The target was a SnoaL-like domain-containing protein from Roseivivax marinus.

Target sequence: MTEQEKLVRDFIDIVLIRENRAAAEDYFATDAQIVGLEGVAHSSRFEFLRFLSMIQSQFAFVRFEIMQAICDGTWVSLMGQLVVIERGSTRTSDERFQSSVRIEDGRIVEAHFFTDFINFFESMGRLPPRTLDRCLTGERLRFS

Starting minibinder sequence: NEKAERLIELLKEVSYSRSYIENEEDVKKLVDILIEVLETIIEIIEEGGLNEDQIEALDYAIDYVGESAELALEKYKEIRS

Folding the sequences together gives this model.
């Protein structure tokens, strides 16, 4: 395992699973750019941590498992499995996630995160069941 | 509720513990956490009144304990070989 891969694995464990957001700031360069979280098109490390605080107040990330890790130069690309439980309701989702992270001088300078938000919100009951299937068959869903 | 939150926190401990197994003490630590998960599951079942979402979460937790126990046994044998 490369040092870059270890850093990203440690970040996920400490910050996402254990919810140690105070430690998270040390993982980022001062001018780091975080991309791909829905509702925030890009963010500073401060904006990312505010978003994460909002999400973790509602949802617990209880498991991650990395299925593939690819390191090339300063980049680490991860494909993994993330299990999330909604606090209170105990609704549970099982998500594929993808992350690509650029690391320089032992700090994250750029990060990209992707997950299946439609499946996540369907699993959490925030979208109707079969939302993706209805869209794939050509239905235009409306909010009343 | 209190028991559901306790189960959630224990599942996080399972995730962390199973990611870093290097020696027999790490295996024992994982096994101890799995026992706590099982005890919490039993308490939740004995309390009763479970809705469909709660049953699904318990099913997940039970499967995860099984997976983690298999991993613990595999690592234990590997360390001793």
């Amino acid at each position: 395992m490369t040092e870059q891969e270890k850093l990203v694995r440690d970040f996920i464990d400490i910050v996402l699973i254990r919810e140690n957001r105070a430690a998270a700031e040390d993982y980022f360069a001062t001018d780091a750019q975080i991309v791909g979280l829905e509702g925030v098109a890009h963010s500073s490390r401060f904006e990312f941590l505010r978003f994460l605080s909002m999400i973790q107040s509602q949802f617990a990330f209880v498991r991650f498992e990395i299925m593939q890790a690819i390191c090339d130069g300063t980049w680490v690309s991860l494909m993994g499995q993330l299990v999330v439980i909604e606090r209170g309701s105990t609704r549970t989702s099982d998500e594929r996630f993808q992350s690509s992270v650029r690391i320089e001088d032992g700090r994250i300078v750029e990060a990209h995160f992707f997950t299946d938000f439609i499946n996540f919100f369907e699993s959490m009951g925030r979208l109707p069941p079969r939302t993706l299937d209805r869209c794939l068959t050509g239905e235009r869903l409306r909010f009343s | 509720n209190e028991k559901a939150e306790r189960l959630i926190e224990l599942l996080k401990e399972v995730s962390y513990s199973r990611s870093y197994i290097e020696n027999e003490e790490d295996v024992k630590k994982l096994v101890d956490i799995l026992i706590e998960v099982l005890e919490t599951i039993i308490e939740i079942i004995e309390e009763g009144g479970l809705n469909e979402d709660q049953i699904e979460a318990l099913d997940y937790a039970i499967d995860y304990v099984g997976e983690s126990a298999e991993l613990a046994l595999e690592k234990y044998k590997e360390i001793r070989s």

Binding was never measured, and every structure and outcome described here came from a computational prediction.

## Design 1: E9F

E9F yielded a binder predicted to grip the target far less firmly than the template (the best design so far, here the starting sequence). Glu9, in the binder's first helix, had only grazed target Arg87, and with phenylalanine there the complex could not be modelled with confidence. A bulky, uncharged ring may have been a poor substitute for an acid beside that arginine.

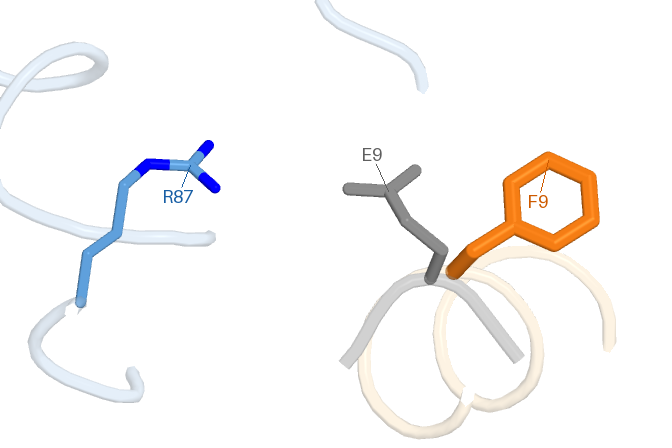
The E9F mutation near target Arg87, with the old side chain in gray, the new one in orange and target residues in blue. Throughout, dashed lines are the polar contacts of just the one model drawn; some don't hold up in repeat predictions, and the text doesn't count them.

## Design 2: K12L

K12L sharply reduced predicted binding. Lys12, in helix 1, had rested against target Ile17 and Val62 and formed a salt bridge with target Glu19, although it also lay near the positive Arg87. The leucine variant had no reliable placement on the target. Leucine could imitate the hydrocarbon stem of lysine but not its charged tip, which suggested that the salt bridge outweighed any repulsion.

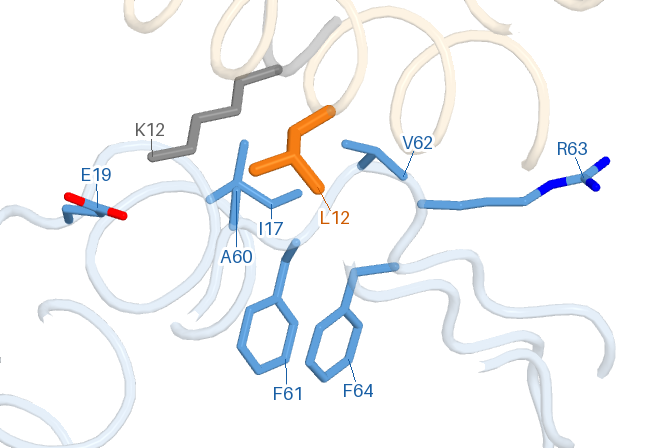
The K12L mutation among target residues including Ile17, Glu19 and Val62.

## Design 3: S15T

S15T rendered the binder more potent at binding the target in the prediction. Ser15, in helix 1, had merely brushed target Ile17, Val62, Arg63 and Phe64. Threonine settled against Ile17 and made a hydrogen bond to the backbone of Val62, in a target strand. Its extra methyl group probably supplied the packing while steadying the hydroxyl. S15T was carried into the template.

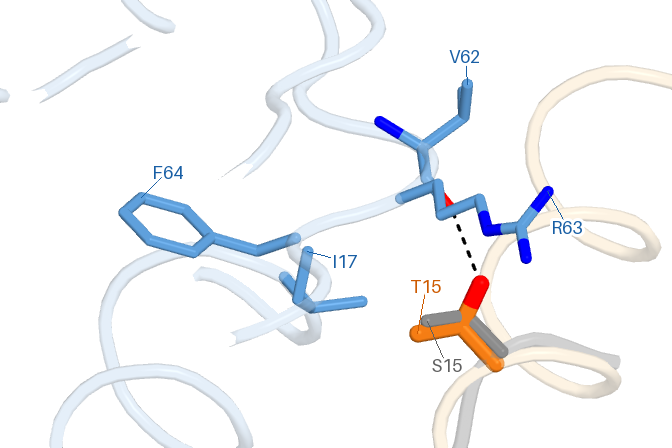
The S15T mutation with target Ile17, Val62, Arg63 and Phe64.

## Design 4: I33T

I33T gave a binder expected to hold the target about as firmly as the template did. Neither isoleucine nor the smaller, more polar threonine made lasting contact with the target from this position in helix 2. The template kept Ile33.

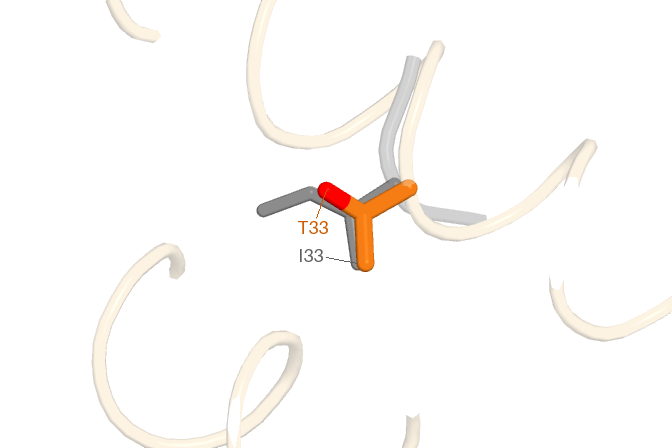
The I33T mutation, with no target residue near enough to be drawn.

## Design 5: R18Y

The effect of R18Y was to reduce computed binding. The binder's Arg18, in helix 1, had sat close to target Arg63, and tyrosine removed this pairing of like charges while making only glancing contact itself. Relieving a repulsion would normally help, so the contacts did not explain the loss. The arginine stayed.

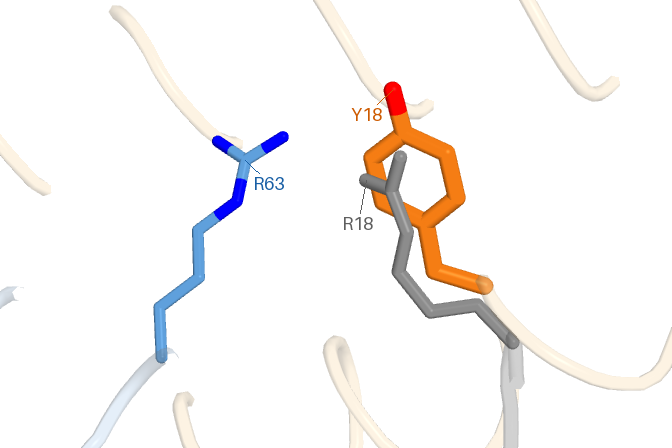
The R18Y mutation beside target Arg63.

## Design 6: Y60F

Y60F made the binder more potent in the model. Tyr60, in helix 3, had leaned on target Val83, whereas phenylalanine lay against both Val83 and Val62. The two rings differ only by a hydroxyl, and removing it probably allowed a better fit to these nonpolar strand residues. Y60F joined S15T in the template.

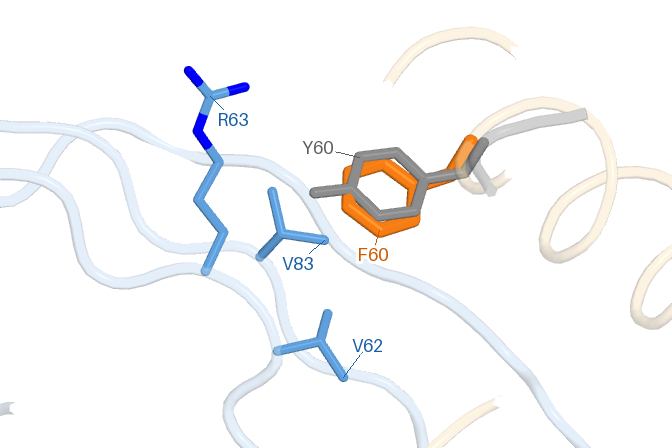
The Y60F mutation with target Val62, Arg63 and Val83.

## Design 7: V37I

V37I produced a binder whose predicted grip roughly matched the template's. The mutation added one carbon to a side chain in helix 2, but neither version engaged the target consistently. As at position 33, the interface seemed indifferent to the change, and it was not adopted.

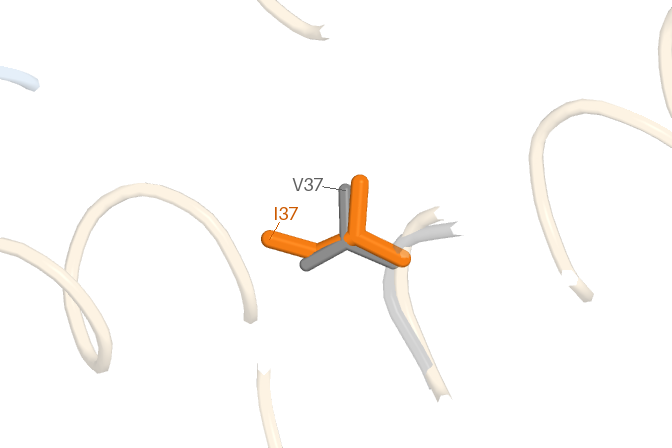
The V37I mutation, with no target residue within drawing range.

## Design 8: Y16R

Y16R left predicted binding essentially as it was. Tyr16, in helix 1, had lain against target Asp13 and Arg18, and arginine preserved both contacts, though it brought a positive charge close to the target's Arg18. A long side chain could apparently stand in for the ring, with the nearby acid perhaps offsetting the repulsion. Tyr16 was retained.

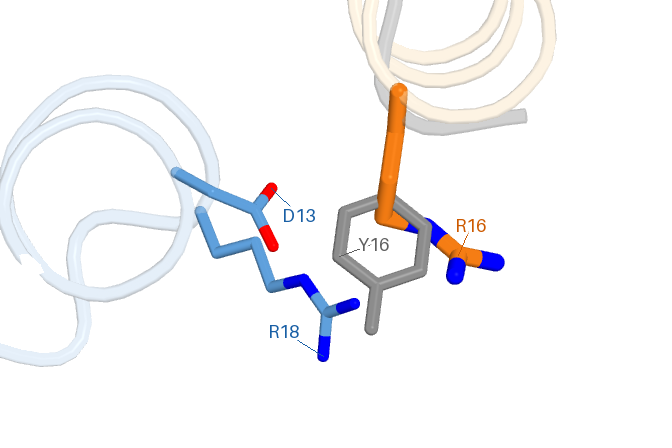
The Y16R mutation with target Asp13 and Arg18.

## Design 9: Y16D

Y16D rendered the binder much less potent in the prediction. Aspartate still contacted target Arg18 and even formed a salt bridge with it, while the binder's Glu5 gained a hydrogen bond to the backbone of target Gly88. However, the packing against target Asp13 gave way to a meeting of two negative charges. Since tyrosine and arginine had both been tolerated, the likely problem was a short, acidic side chain beside Asp13.

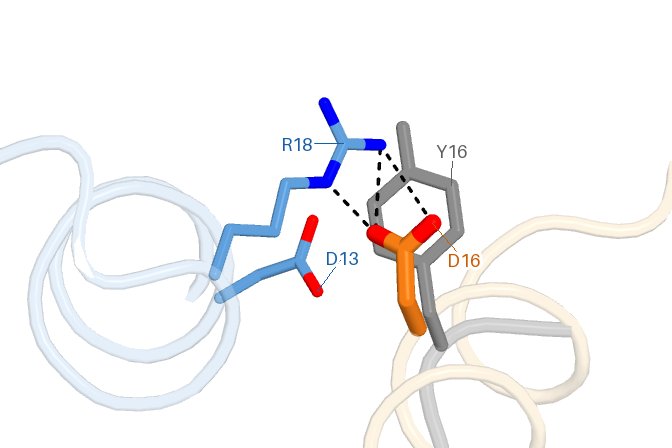
The Y16D mutation with target Asp13 and Arg18.

## Design 10: Y64S

Y64S yielded a binder computed to grip the target less firmly than the template. Tyr64, in helix 3, had rested against target Arg63, which serine scarcely reached. Elsewhere, the binder's Tyr20 gained hydrogen bonds to target Asp10 and Asp13 and packed against the latter, but this did not compensate. An aromatic ring offers arginine a broad face to lie on, and losing that surface was the probable cost.

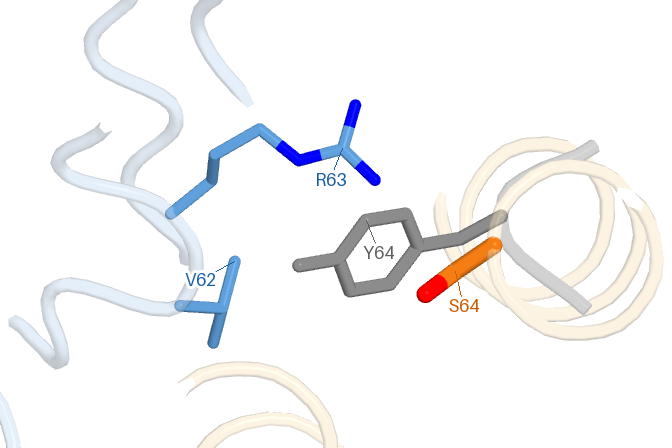
The Y64S mutation with target Val62 and Arg63.

## Design 11: Q54N

In the model, Q54N did little to binding either way. Gln54, in helix 3, had shared a backbone hydrogen bond with target Thr90, which the shorter asparagine only skimmed. The binder's Asp53 also stopped packing against target Arg91, while its Phe60 gained contact with target Arg63. These shifts may have cancelled out, and the template kept Gln54.

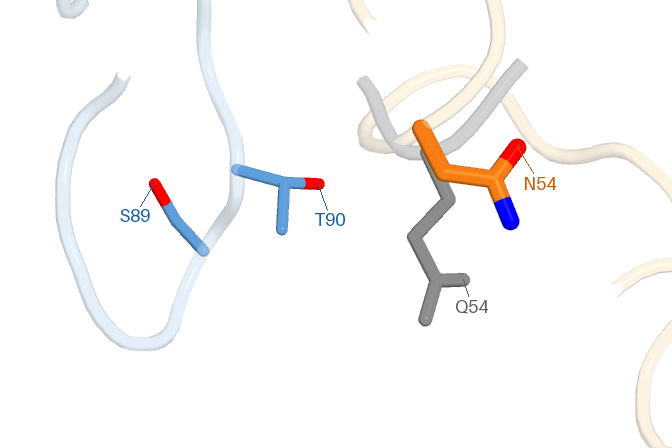
The Q54N mutation near target Ser89 and Thr90.

## Design 12: E67R

E67R left the binder far less potent by prediction. Glu67, in helix 3, had formed a salt bridge with target Arg63, despite lying near target Glu65. The mutation replaced that attraction with two neighbouring positive charges. The binder's Arg18 no longer sat close to Arg63, but any relief was evidently too small. Target Arg63 appeared to need an acidic partner here.

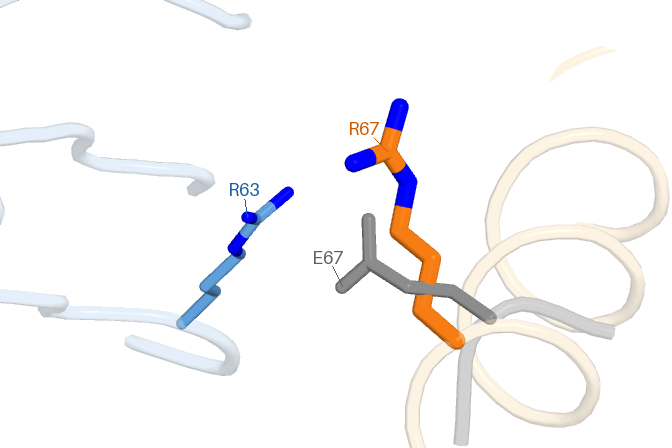
The E67R mutation beside target Arg63.

## Design 13: T15V

T15V gave a binder with a much weaker predicted hold than the template, and no dependable model of the complex emerged. Valine has nearly the shape of threonine but carries a methyl in place of the hydroxyl. It might therefore have covered target Ile17, but could not have made the hydrogen bond to the backbone of target Val62. Together with the serine result, this suggested that position 15 benefited from both of threonine's groups.

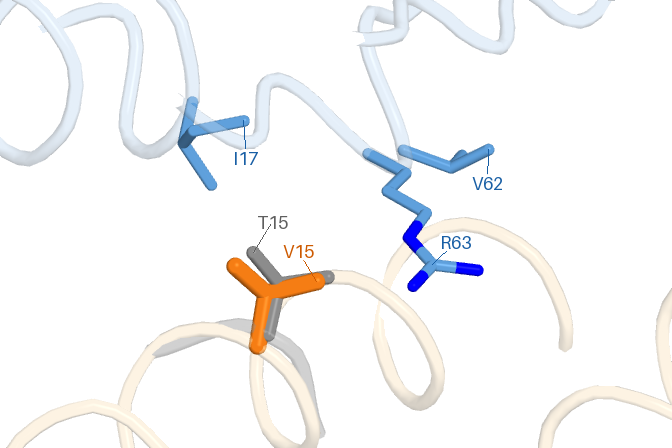
The T15V variant laid onto the earlier design's pose, with target Ile17, Val62 and Arg63.

## Design 14: I8E

I8E greatly reduced modelled binding. Ile8, in helix 1, had nestled against target Ile85, whereas the glutamate variant could not be positioned on the target with any certainty. A carboxylate pressed against a hydrocarbon surface gives up water and receives little in return, which probably made it unsuitable here.

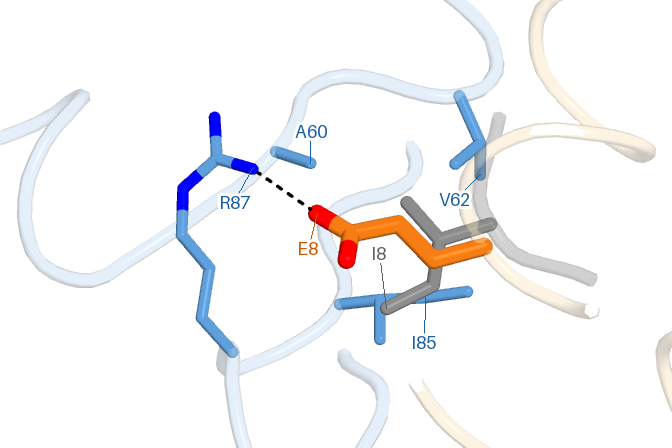
The I8E mutation with target Ala60, Val62, Ile85 and Arg87.

## Design 15: L11F

L11F was predicted to make the binder far less potent. Leu11, in helix 1, had made nonpolar contact with target Val62, and with phenylalanine the arrangement of the two proteins became uncertain. Both side chains are hydrophobic, so size or shape was the likelier cause. A ring had suited position 60, also next to Val62, but apparently did not fit here.

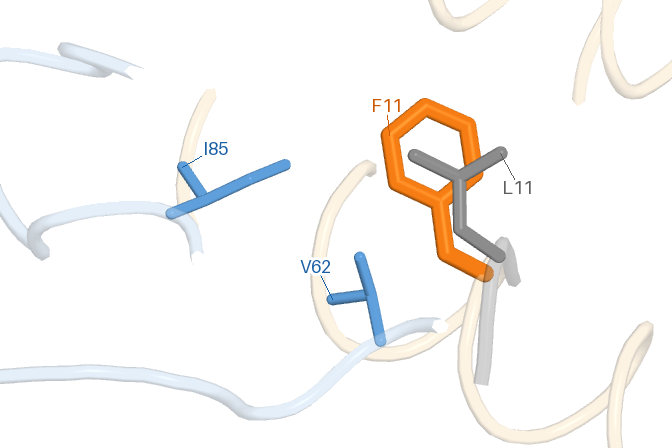
The L11F mutation with target Val62 and Ile85.

## Design 16: Y20R

Y20R yielded a binder predicted to grip the target more firmly than the template. Tyr20, in the loop after helix 1, had made hydrogen bonds to target Asp10 and Asp13 in the starting design, but had no persistent target contact in the current template. Arginine formed salt bridges with both. Its long reach and broad, positive head seemed well suited to two acids one helical turn apart. Y20R was added to the template.

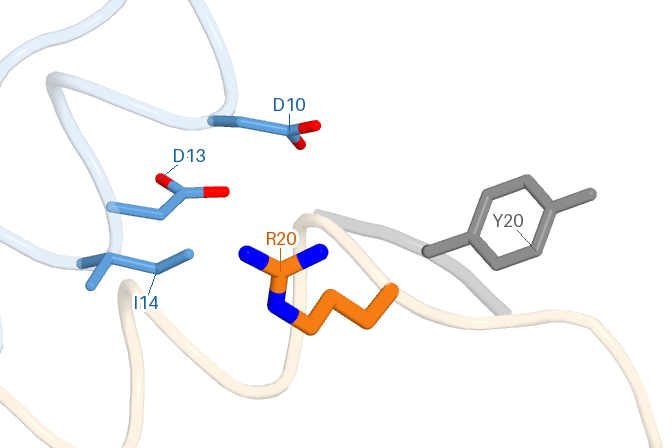
The Y20R mutation with target Asp10, Asp13 and Ile14.

## Design 17: R20D

R20D lowered computed binding. Aspartate lost the salt bridges with target Asp10 and Asp13 and found no stable replacement. The binder's Glu13 also lost its salt bridge with target Arg18, although its Lys12 gained a hydrogen bond to the backbone of target Ile17. The result supported the inference that this acidic patch preferred a positive partner, and Arg20 remained.

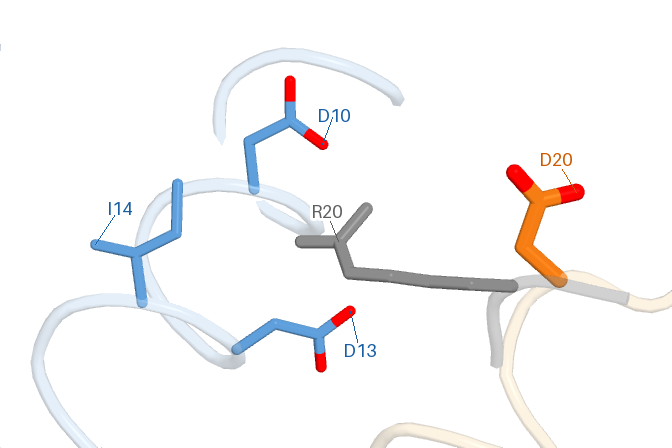
The R20D mutation with target Asp10, Asp13 and Ile14.

## Design 18: S17N

S17N rendered the binder neither clearly more nor less potent in the prediction. Ser17, in helix 1, had made no regular contact with the target, and asparagine only just reached target Arg18. So marginal a contact presumably added little, and the mutation was not kept.

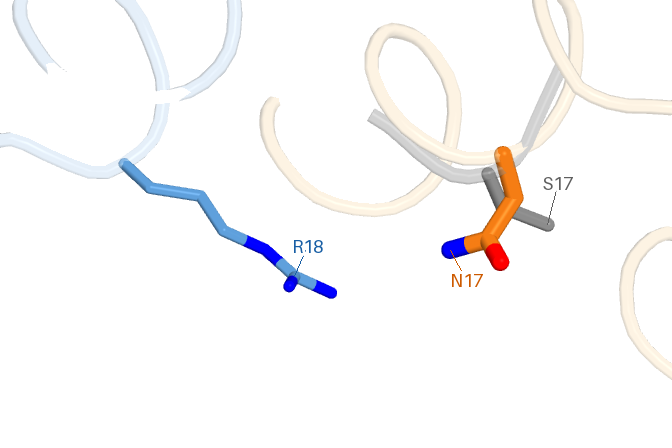
The S17N mutation near target Arg18.

## The resulting binder

The best design was design 16, which carried S15T/Y60F/Y20R. It was predicted to bind far better than the starting sequence, and its interface was modelled with confidence.

Final sequence: NEKAERLIELLKEVTYSRSRIENEEDVKKLVDILIEVLETIIEIIEEGGLNEDQIEALDFAIDYVGESAELALEKYKEIRS

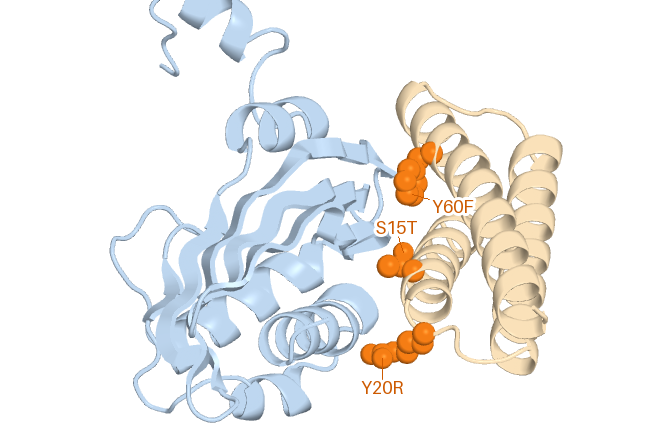
The whole final complex, with the target in pale blue, the binder in pale orange and the side chains that differ from the start as orange spheres.

## What the predictions favored

The predictions favored a closely fitted nonpolar centre, with binder Ile8 on target Ile85, Leu11 on Val62, and Phe60 across Val62 and Val83. Next to it, binder position 15 did best with threonine, which both covered target Ile17 and hydrogen-bonded to the target backbone. Large side chains were preferred at two further binder positions: tyrosine at 64, against target Arg63, and tyrosine or arginine at 16, against target Asp13 and Arg18.

Around this centre, the models favored complementary charges. Binder Lys12 paired with target Glu19, Arg20 with Asp10 and Asp13, and Glu67 with Arg63, while binder Glu9 formed a salt bridge with target Arg87 in the final model. Binder Glu5, Glu13 and Asp53 paired with target Arg87, Arg18 and Arg91, respectively, but were never mutated.

The changes to avoid in the binder, as predicted, were an acid at 8, 16 or 20, a base at 67, a ring at 9 or 11, and removal of the charge at 12, the hydroxyl at 15 or the ring at 64. Tyrosine at 18 was also disfavored, for no evident reason, while the mutations tried at 17, 33, 37 and 54 made little difference.